Nanobody side chains against a DUF4351 protein

The target is a DUF4351 domain-containing protein from Eisenbergiella, possibly just one domain of it. The binder is a 120-residue nanobody.

Target sequence: MSIFEYNEEEEMRKLREGEREIWEKRGKAKGKAEDLLLILEFRWTVPGWLKERIFQEADALQLESWMKAAMSAGTMKDFLEKTGLSET

Starting nanobody: DVQLVESGGGLVQAGGSLGLSCAASGTSSRNPMPGWYRQAPGKQREMVATSFTASLIVYADSAKGRFTISRDNAKNTVYLQMNSLKPEDTAVYYCNYIIKPQDGPAEDYWGQGTQVTVSS

Predicted starting complex, target first:
Amino acid sequence: MSIFEYNEEEEMRKLREGEREIWEKRGKAKGKAEDLLLILEFRWTVPGWLKERIFQEADALQLESWMKAAMSAGTMKDFLEKTGLSET
Amino acid sequence: DVQLVESGGGLVQAGGSLGLSCAASGTSSRNPMPGWYRQAPGKQREMVATSFTASLIVYADSAKGRFTISRDNAKNTVYLQMNSLKPEDTAVYYCNYIIKPQDGPAEDYWGQGTQVTVSS
Repeated sequence: MSIFEYNEEEEMRKLREGEREIWEKRGKAKGKAEDLLLILEFRWTVPGWLKERIFQEADALQLESWMKAAMSAGTMKDFLEKTGLSET
Repeated sequence: DVQLVESGGGLVQAGGSLGLSCAASGTSSRNPMPGWYRQAPGKQREMVATSFTASLIVYADSAKGRFTISRDNAKNTVYLQMNSLKPEDTAVYYCNYIIKPQDGPAEDYWGQGTQVTVSS
């Protein structure tokens, strides 16, 4: 039978894998954003602009880097300096 | 008032394992944030592992996959299991508790440190 039918199945499989990867990335970033906010609010008052920026970040590796900075920082100012975050 | 006592340090060969513990006293905090830091000669103190809850744990890249932080809230004790040790893990290891009092900002408390030496 059909090389065309085989190729169509392969293309659908690739699309489903790509969609799953996007959803996994979004879930990881949302979870890490929630974790980061929890850590920051334990120690400091978190301004609204920073909350918004954290939840807009889609890169879970970036959020993990910010969590490491939050653990290393002594103050909110120090955290902002270590991460380069600022209200625009 | 808050006292932290580390134990478990020592000399170990590369590839070996050590378990550190840190018992805290003088606190009634229900939600402390314990962690482990280390300082090698001539270097800045660096975070190794920090536990906000049993499931929210942050590891330094150098520790990830080799070290495991855990806690026993009933004993007010935090642990660091260190496996696959390397000479570059040689440092004084400090436990840290970040404690938020009922009315006030969170404060850091530090132990005296315990020496870990990894020989090749």

The site lies on the target's helices and includes Asp35, Leu38, Ile39, Glu41, Phe42, Arg43, Glu64, Met67, Lys68, Met71 and Ser72. Numbering runs sequentially along each chain, without an antibody scheme. Every swap is made in the binder and compared with the parent sequence, meaning the best design so far. However plausible they seem, all structures and binding effects here are computed, not measured.

Variant 1. Lys100 in CDR3 rests against the target's Phe42. Would K100Y change how strongly the binder is predicted to bind? Result: Yes, it is predicted to bind more weakly. No reliable pose emerges. Lysine's long, flexible chain may lie along the phenyl ring in a way that rigid tyrosine cannot.

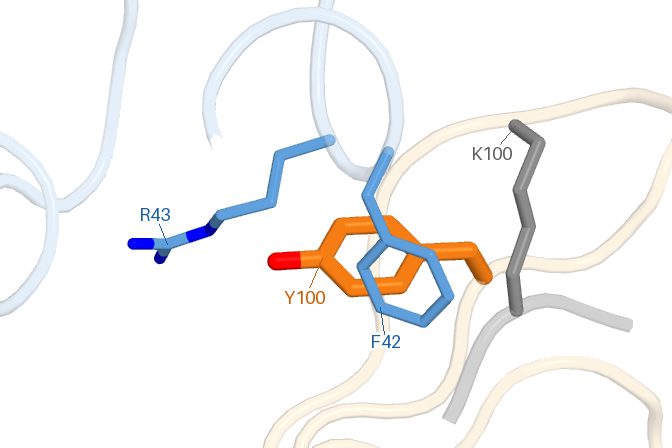
K100Y, laid onto the parent's pose near target Phe42 and Arg43, with the old side chain gray, the new one orange and target residues blue. Throughout, dashed lines are the polar contacts of just the one model drawn; the text counts only contacts that most of the models share.

Variant 2. Ile98 in CDR3 packs against the target's Phe42 and Arg43. Evaluate the effect of I98Q on predicted affinity. Result: There is no discernible effect, and Ile98 stays. Glutamine keeps the Phe42 contact and hydrogen-bonds to Arg43, so a polar interaction appears to make up for the packing it replaces.

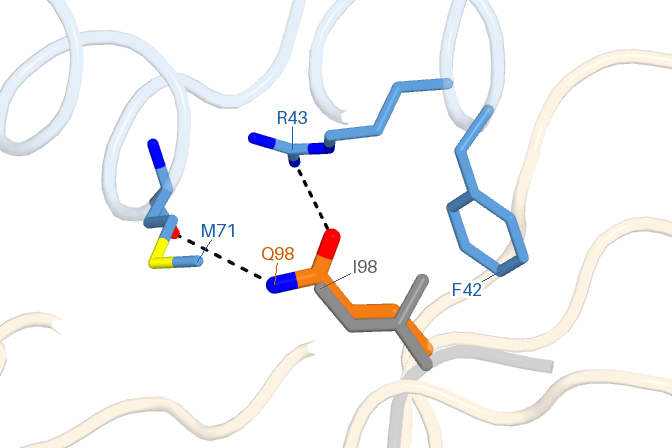
I98Q beside target Phe42, Arg43 and Met71.

Variant 3. Phe52 in CDR2 contacts the target's Ile39. Would F52Y count as an affinity-maturing swap? Result: No, it erodes predicted affinity. The variant's placement on the target is uncertain. Tyrosine adds only a hydroxyl, which suggests that a polar group is poorly accommodated on this hydrophobic surface.

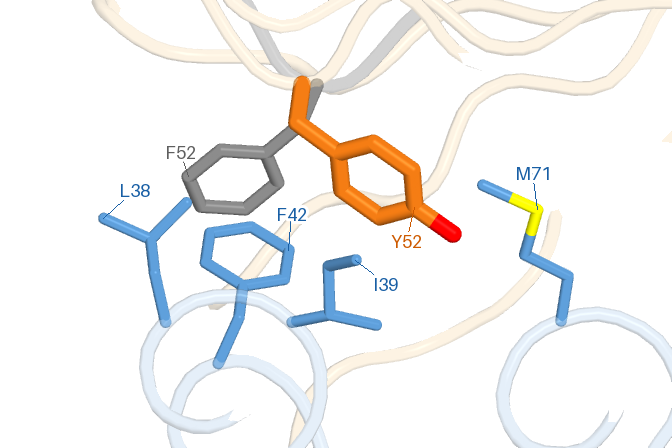
F52Y with target Leu38, Ile39, Phe42 and Met71.

Variant 4. Val58 in CDR2 lies against the target's Lys68. With V58I, would the binder be expected to hold on more firmly? Result: Yes, more firmly, and V58I joins the parent sequence. Isoleucine touches the same lysine. Its extra carbon probably fills the space beside the hydrocarbon part of that side chain more snugly.

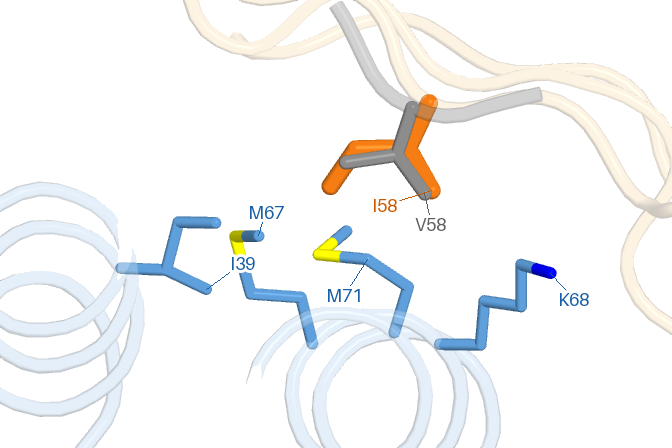
V58I among target Ile39, Met67, Lys68 and Met71.

Variant 5. Leu56 in CDR2 sits against the target's Asp35 and Ile39. Would L56W leave the binder binding any differently from the parent sequence? Result: Yes, it is predicted to bind far more weakly. The complex cannot be modelled with confidence. Tryptophan's double ring is probably too bulky for the space against this helix.

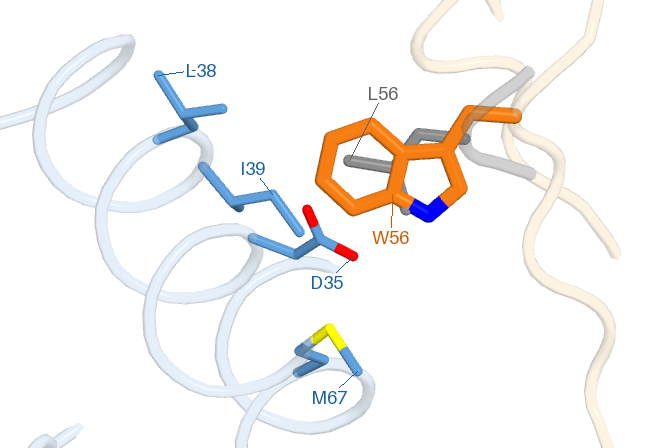
L56W near target Asp35, Leu38, Ile39 and Met67.

Variant 6. Thr50 in CDR2 touches the target's Met71. What does T50I do to affinity? Result: Predicted affinity decreases, and no dependable pose is found. A hydrophobic residue might seem a natural partner for methionine, but isoleucine is larger than threonine and lacks its hydroxyl. Either difference could be responsible.

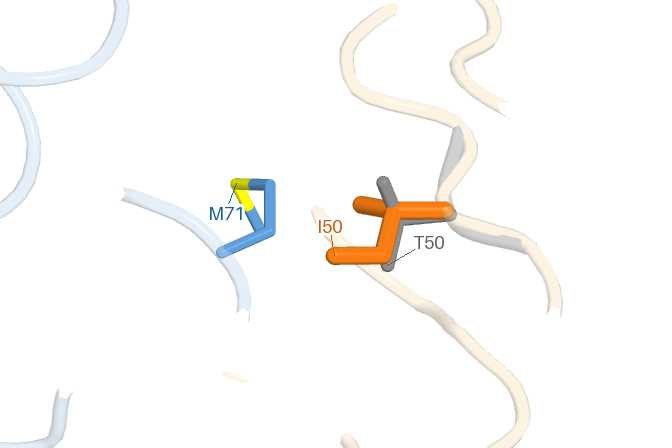
T50I, laid onto the parent's pose, beside target Met71.

Variant 7. Leu56 still meets the target's Asp35 and Ile39. Would L56H mature affinity? Result: No, predicted affinity stays flat, and leucine is kept. Histidine only grazes Asp35, and other contacts shift. Binder Phe52 trades target Leu38 and Phe42 for Asp35 and Met67, binder Thr53 reaches Leu38, and binder Met33 loses Met71. The interface seems able to rearrange around this smaller ring, with gains offsetting losses.

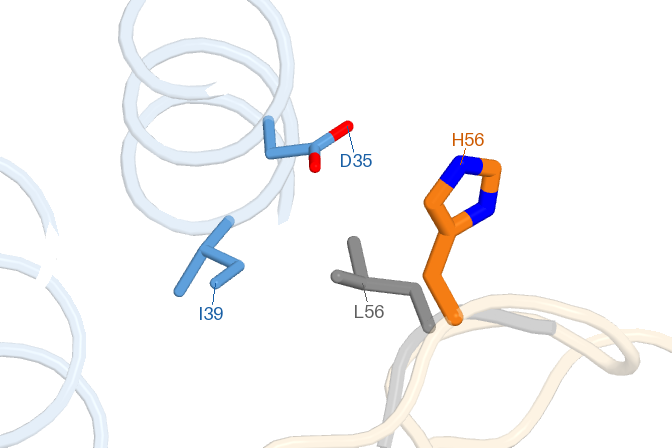
L56H next to target Asp35 and Ile39.

Variant 8. Asp108 in CDR3 forms a salt bridge with the target's Arg43. Would a binder carrying D108H grip the target more firmly? Result: No, its predicted grip is less firm. Its position on the target is unresolved. Histidine cannot supply the negative charge that pairs with arginine, so loss of the salt bridge is the likely cause.

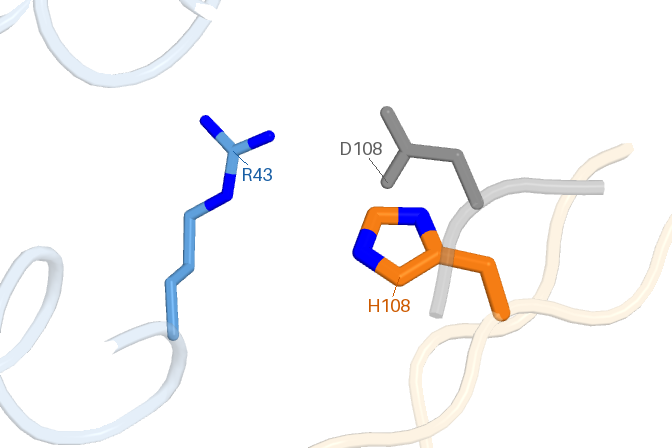
D108H with target Arg43.

Variant 9. Ile58 packs against the target's Lys68. Would I58K alter the strength of binding? Result: Yes, binding is predicted to be much weaker. No trustworthy arrangement of the two proteins emerges. The swap removes a branched hydrophobic side chain and brings a positive charge toward another lysine, and both changes are likely to hurt.

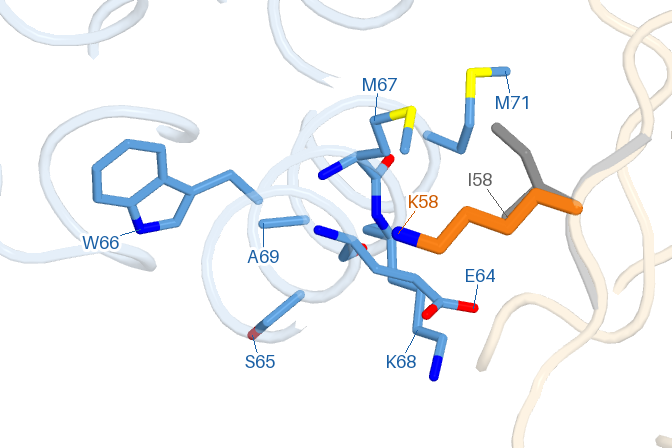
I58K, laid onto the parent's pose, by target Glu64, Met67, Lys68, Met71 and their neighbors.

Variant 10. Asn31 in CDR1 only brushes the target's Phe42. Evaluate how N31E affects affinity. Result: Predicted affinity is essentially unchanged, and Asn31 stays. Glutamate makes equally marginal contact with Phe42. The position probably lies too far toward the rim for the new charge to matter.

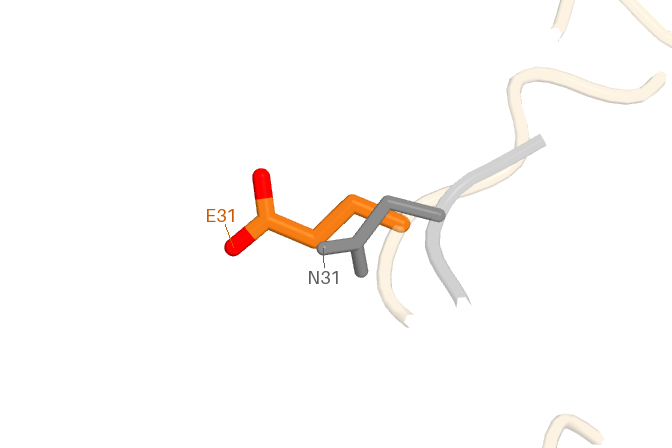
N31E, with no target residue close enough to be drawn.

Variant 11. In the current parent sequence, Ala106 of CDR3 contacts the target's Phe42. Is A106W an affinity-maturing swap? Result: No, it erodes predicted affinity severely. The variant has no convincing bound pose. Although two aromatic rings can pack well, a spot occupied by a methyl group may have no room for an indole.

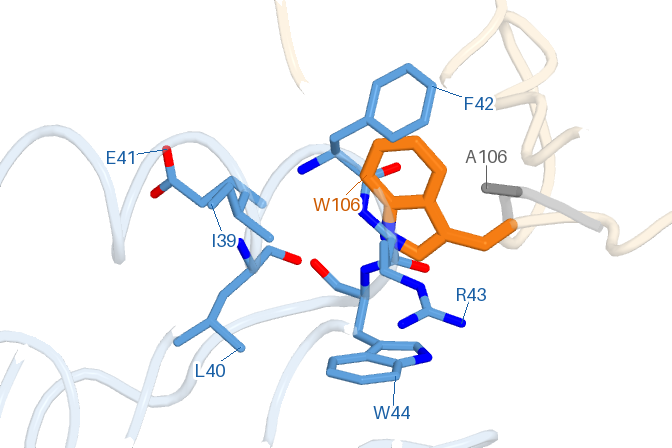
A106W, laid onto the parent's pose, against the target stretch from Ile39 to Trp44, including Phe42 and Arg43.

Variant 12. Phe52 now lies across the target's Leu38, Ile39 and Phe42. Given F52D, would the binder hold the target more tightly? Result: No, its predicted hold is far looser, and its placement is uncertain. Aspartate gives up the ring and presents a charge to hydrophobic neighbors. Together with F52Y, this suggests that the patch favors a wholly nonpolar partner.

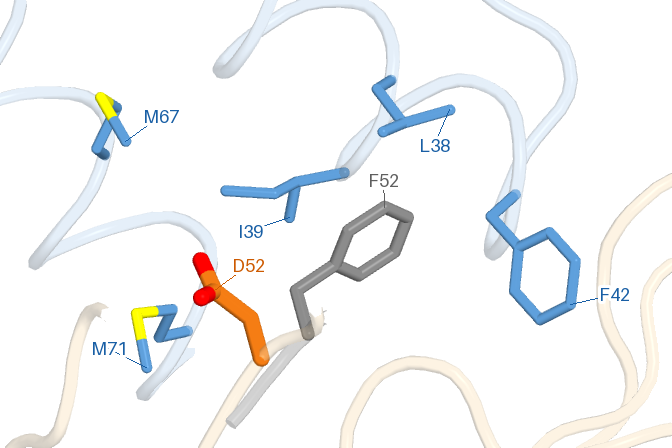
F52D amid target Leu38, Ile39, Phe42, Met67 and Met71.

Variant 13. Lys100 remains against the target's Phe42. Would K100V make any difference to binding? Result: Yes, the variant is predicted to bind far more weakly. It cannot be positioned reliably. Since both tyrosine and valine fare worse, hydrophobicity alone seems insufficient here. Lysine's reach, flexibility or charge may be what counts.

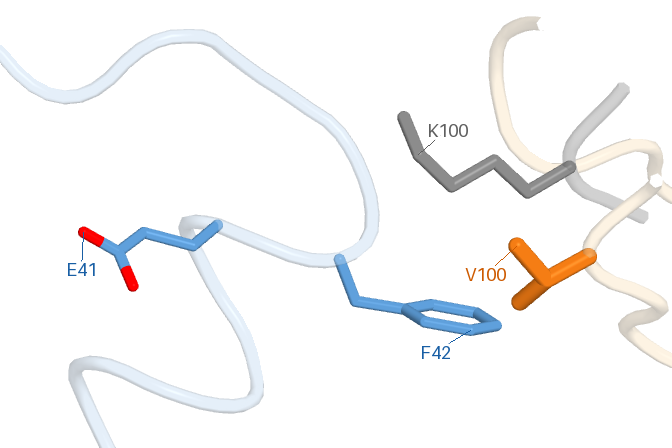
K100V near target Glu41 and Phe42.

Variant 14. Ile58 still rests on the target's Lys68. Assess the effect of I58R on affinity. Result: Predicted affinity decreases sharply, with no well-defined complex. Arginine, like lysine, is long and positively charged. The two outcomes point to a preference for compact, uncharged packing beside Lys68.

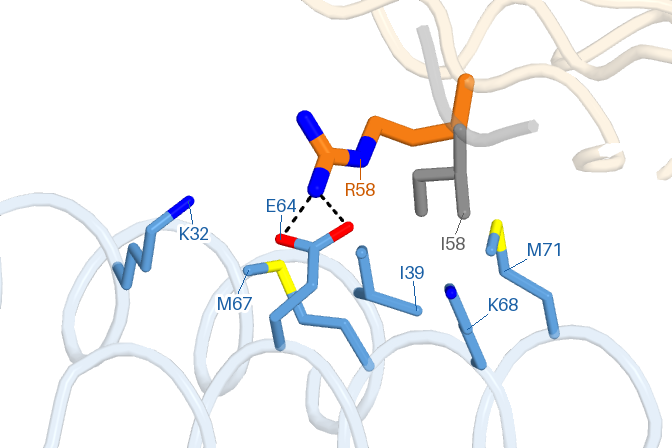
I58R surrounded by target Lys32, Ile39, Glu64, Met67, Lys68 and Met71.

Variant 15. Leu56 packs against the target's Asp35 and Ile39. Would L56Y qualify as affinity maturation? Result: No, predicted affinity is heavily eroded. The modelled pose is not dependable. Tyrosine and tryptophan are both costly where the smaller histidine is tolerated, so size looks like the limit.

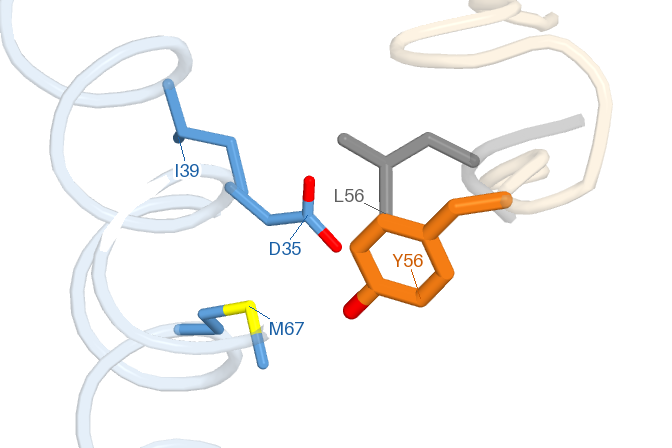
L56Y beside target Asp35, Ile39 and Met67.

Variant 16. Met33 in CDR1 contacts the target's Phe42 and Met71. With M33I in place, would the binder hold on more firmly? Result: Yes, the predicted hold is firmer, and M33I joins V58I in the parent sequence. Isoleucine keeps Phe42 but no longer reaches Met71, so the contacts alone do not explain the gain. A shorter, less flexible side chain may settle more readily against the ring.

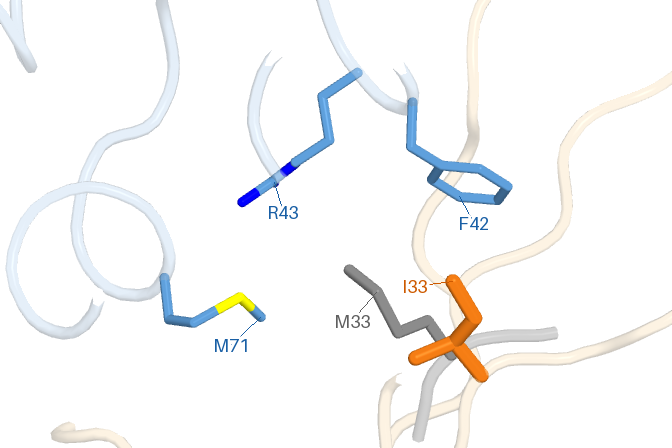
M33I with target Phe42, Arg43 and Met71.

Variant 17. The new Ile33 sits against the target's Phe42. Would I33Y bind any differently from the parent sequence? Result: Yes, far more weakly in the prediction. No credible pose is obtained. Methionine and isoleucine both fit here, which suggests that tyrosine's broad ring or polar tip disrupts a space suited to aliphatic side chains.

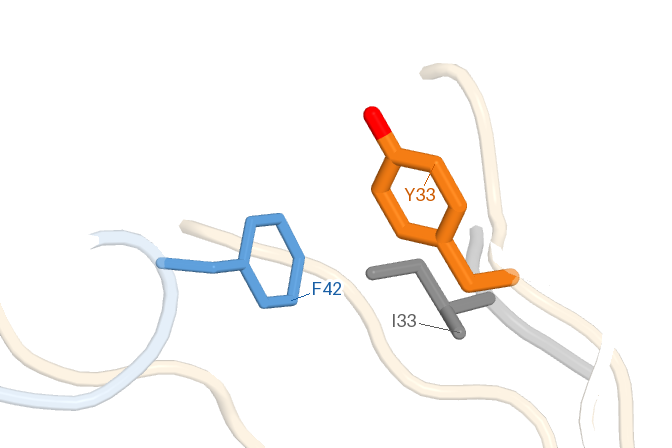
I33Y next to target Phe42.

Variant 18. Pro34 in CDR1 makes no lasting contact with the target. Evaluate the effect of P34A on affinity. Result: Predicted affinity increases greatly, and P34A enters the parent sequence. Alanine makes no lasting contact either, but binder Ile33 gains target Met71, Ile58 gains Met67, and Ile98 gains Arg43. Proline restricts the backbone and lacks an amide hydrogen, so replacing it may let the binding face seat more closely.

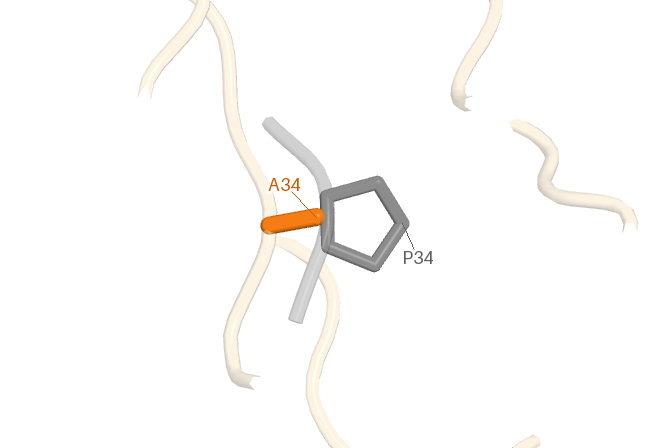
P34A, with no target residue near enough to be shown.

Variant 19. Ala54 in CDR2 has no steady partner on the target. Would A54N be an affinity-maturing swap? Result: No, it erodes predicted affinity markedly, and Ala54 stays. Asparagine reaches target Leu38 and binder Phe52 picks up Met71, but Phe52 loses Leu38 and Phe42, while binder Ile33 loses Met71. The new contact appears to come at the price of more valuable hydrophobic packing.

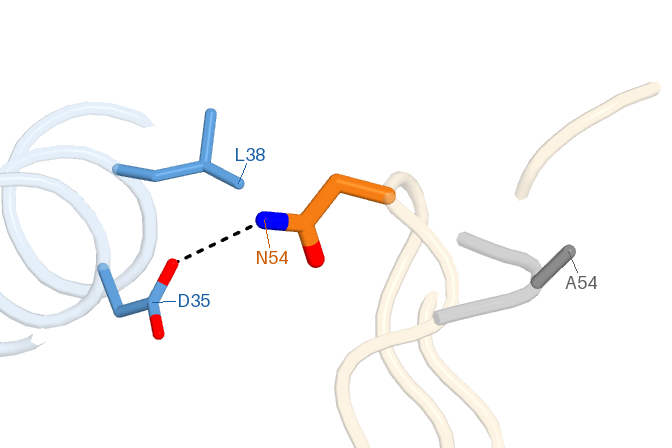
A54N near target Asp35 and Leu38, with the parent binder laid onto the new pose.

The best design overall is M33I/P34A/V58I. It is predicted to bind far better than the starting nanobody, and its interface is modelled with confidence.

Final nanobody: DVQLVESGGGLVQAGGSLGLSCAASGTSSRNPIAGWYRQAPGKQREMVATSFTASLIIYADSAKGRFTISRDNAKNTVYLQMNSLKPEDTAVYYCNYIIKPQDGPAEDYWGQGTQVTVSS

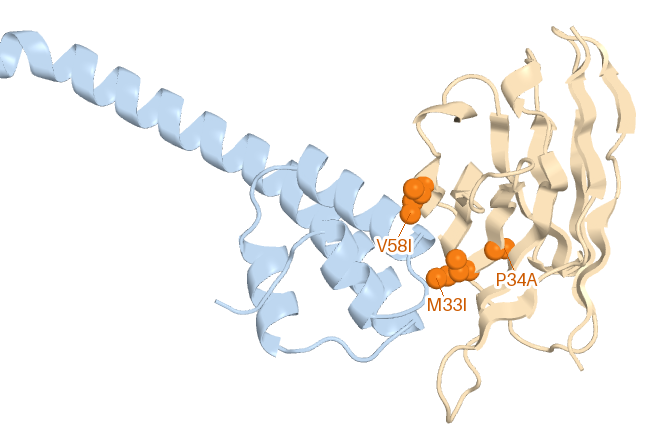
The whole final complex, with the target pale blue, the binder pale orange and the side chains that differ from the start as orange spheres.

For this target, the predictions favor closely fitted, largely nonpolar packing over Leu38, Ile39, Phe42, Met67 and Met71. On the binder, that means phenylalanine at 52, isoleucine at 33 and 58, threonine at 50, and a medium-sized residue such as leucine at 56. Alanine is preferred to proline at 34, apparently because it helps other residues meet the target.

Around the target's Phe42 and Arg43, the predictions favor lysine at binder position 100, a small residue at 106, and aspartate at 108 for its salt bridge. Position 98 accepts isoleucine or glutamine. The binder's framework also takes part in the model, although no variant tests it. Tyr37 hydrogen-bonds to the backbone of target Met71, Met47 and Asp61 meet target Lys68 through packing and a salt bridge respectively, and binder Lys64 pairs with target Glu64 despite lying near the like charge of Lys68.

The predictions disfavor large aromatic rings at binder positions 33, 56, 100 and 106, polar or charged groups at 52, and positive charge at 58. They also argue against isoleucine at 50, valine at 100, giving up the acid at 108, and adding a contact, as asparagine at 54 does, at the expense of the central packing.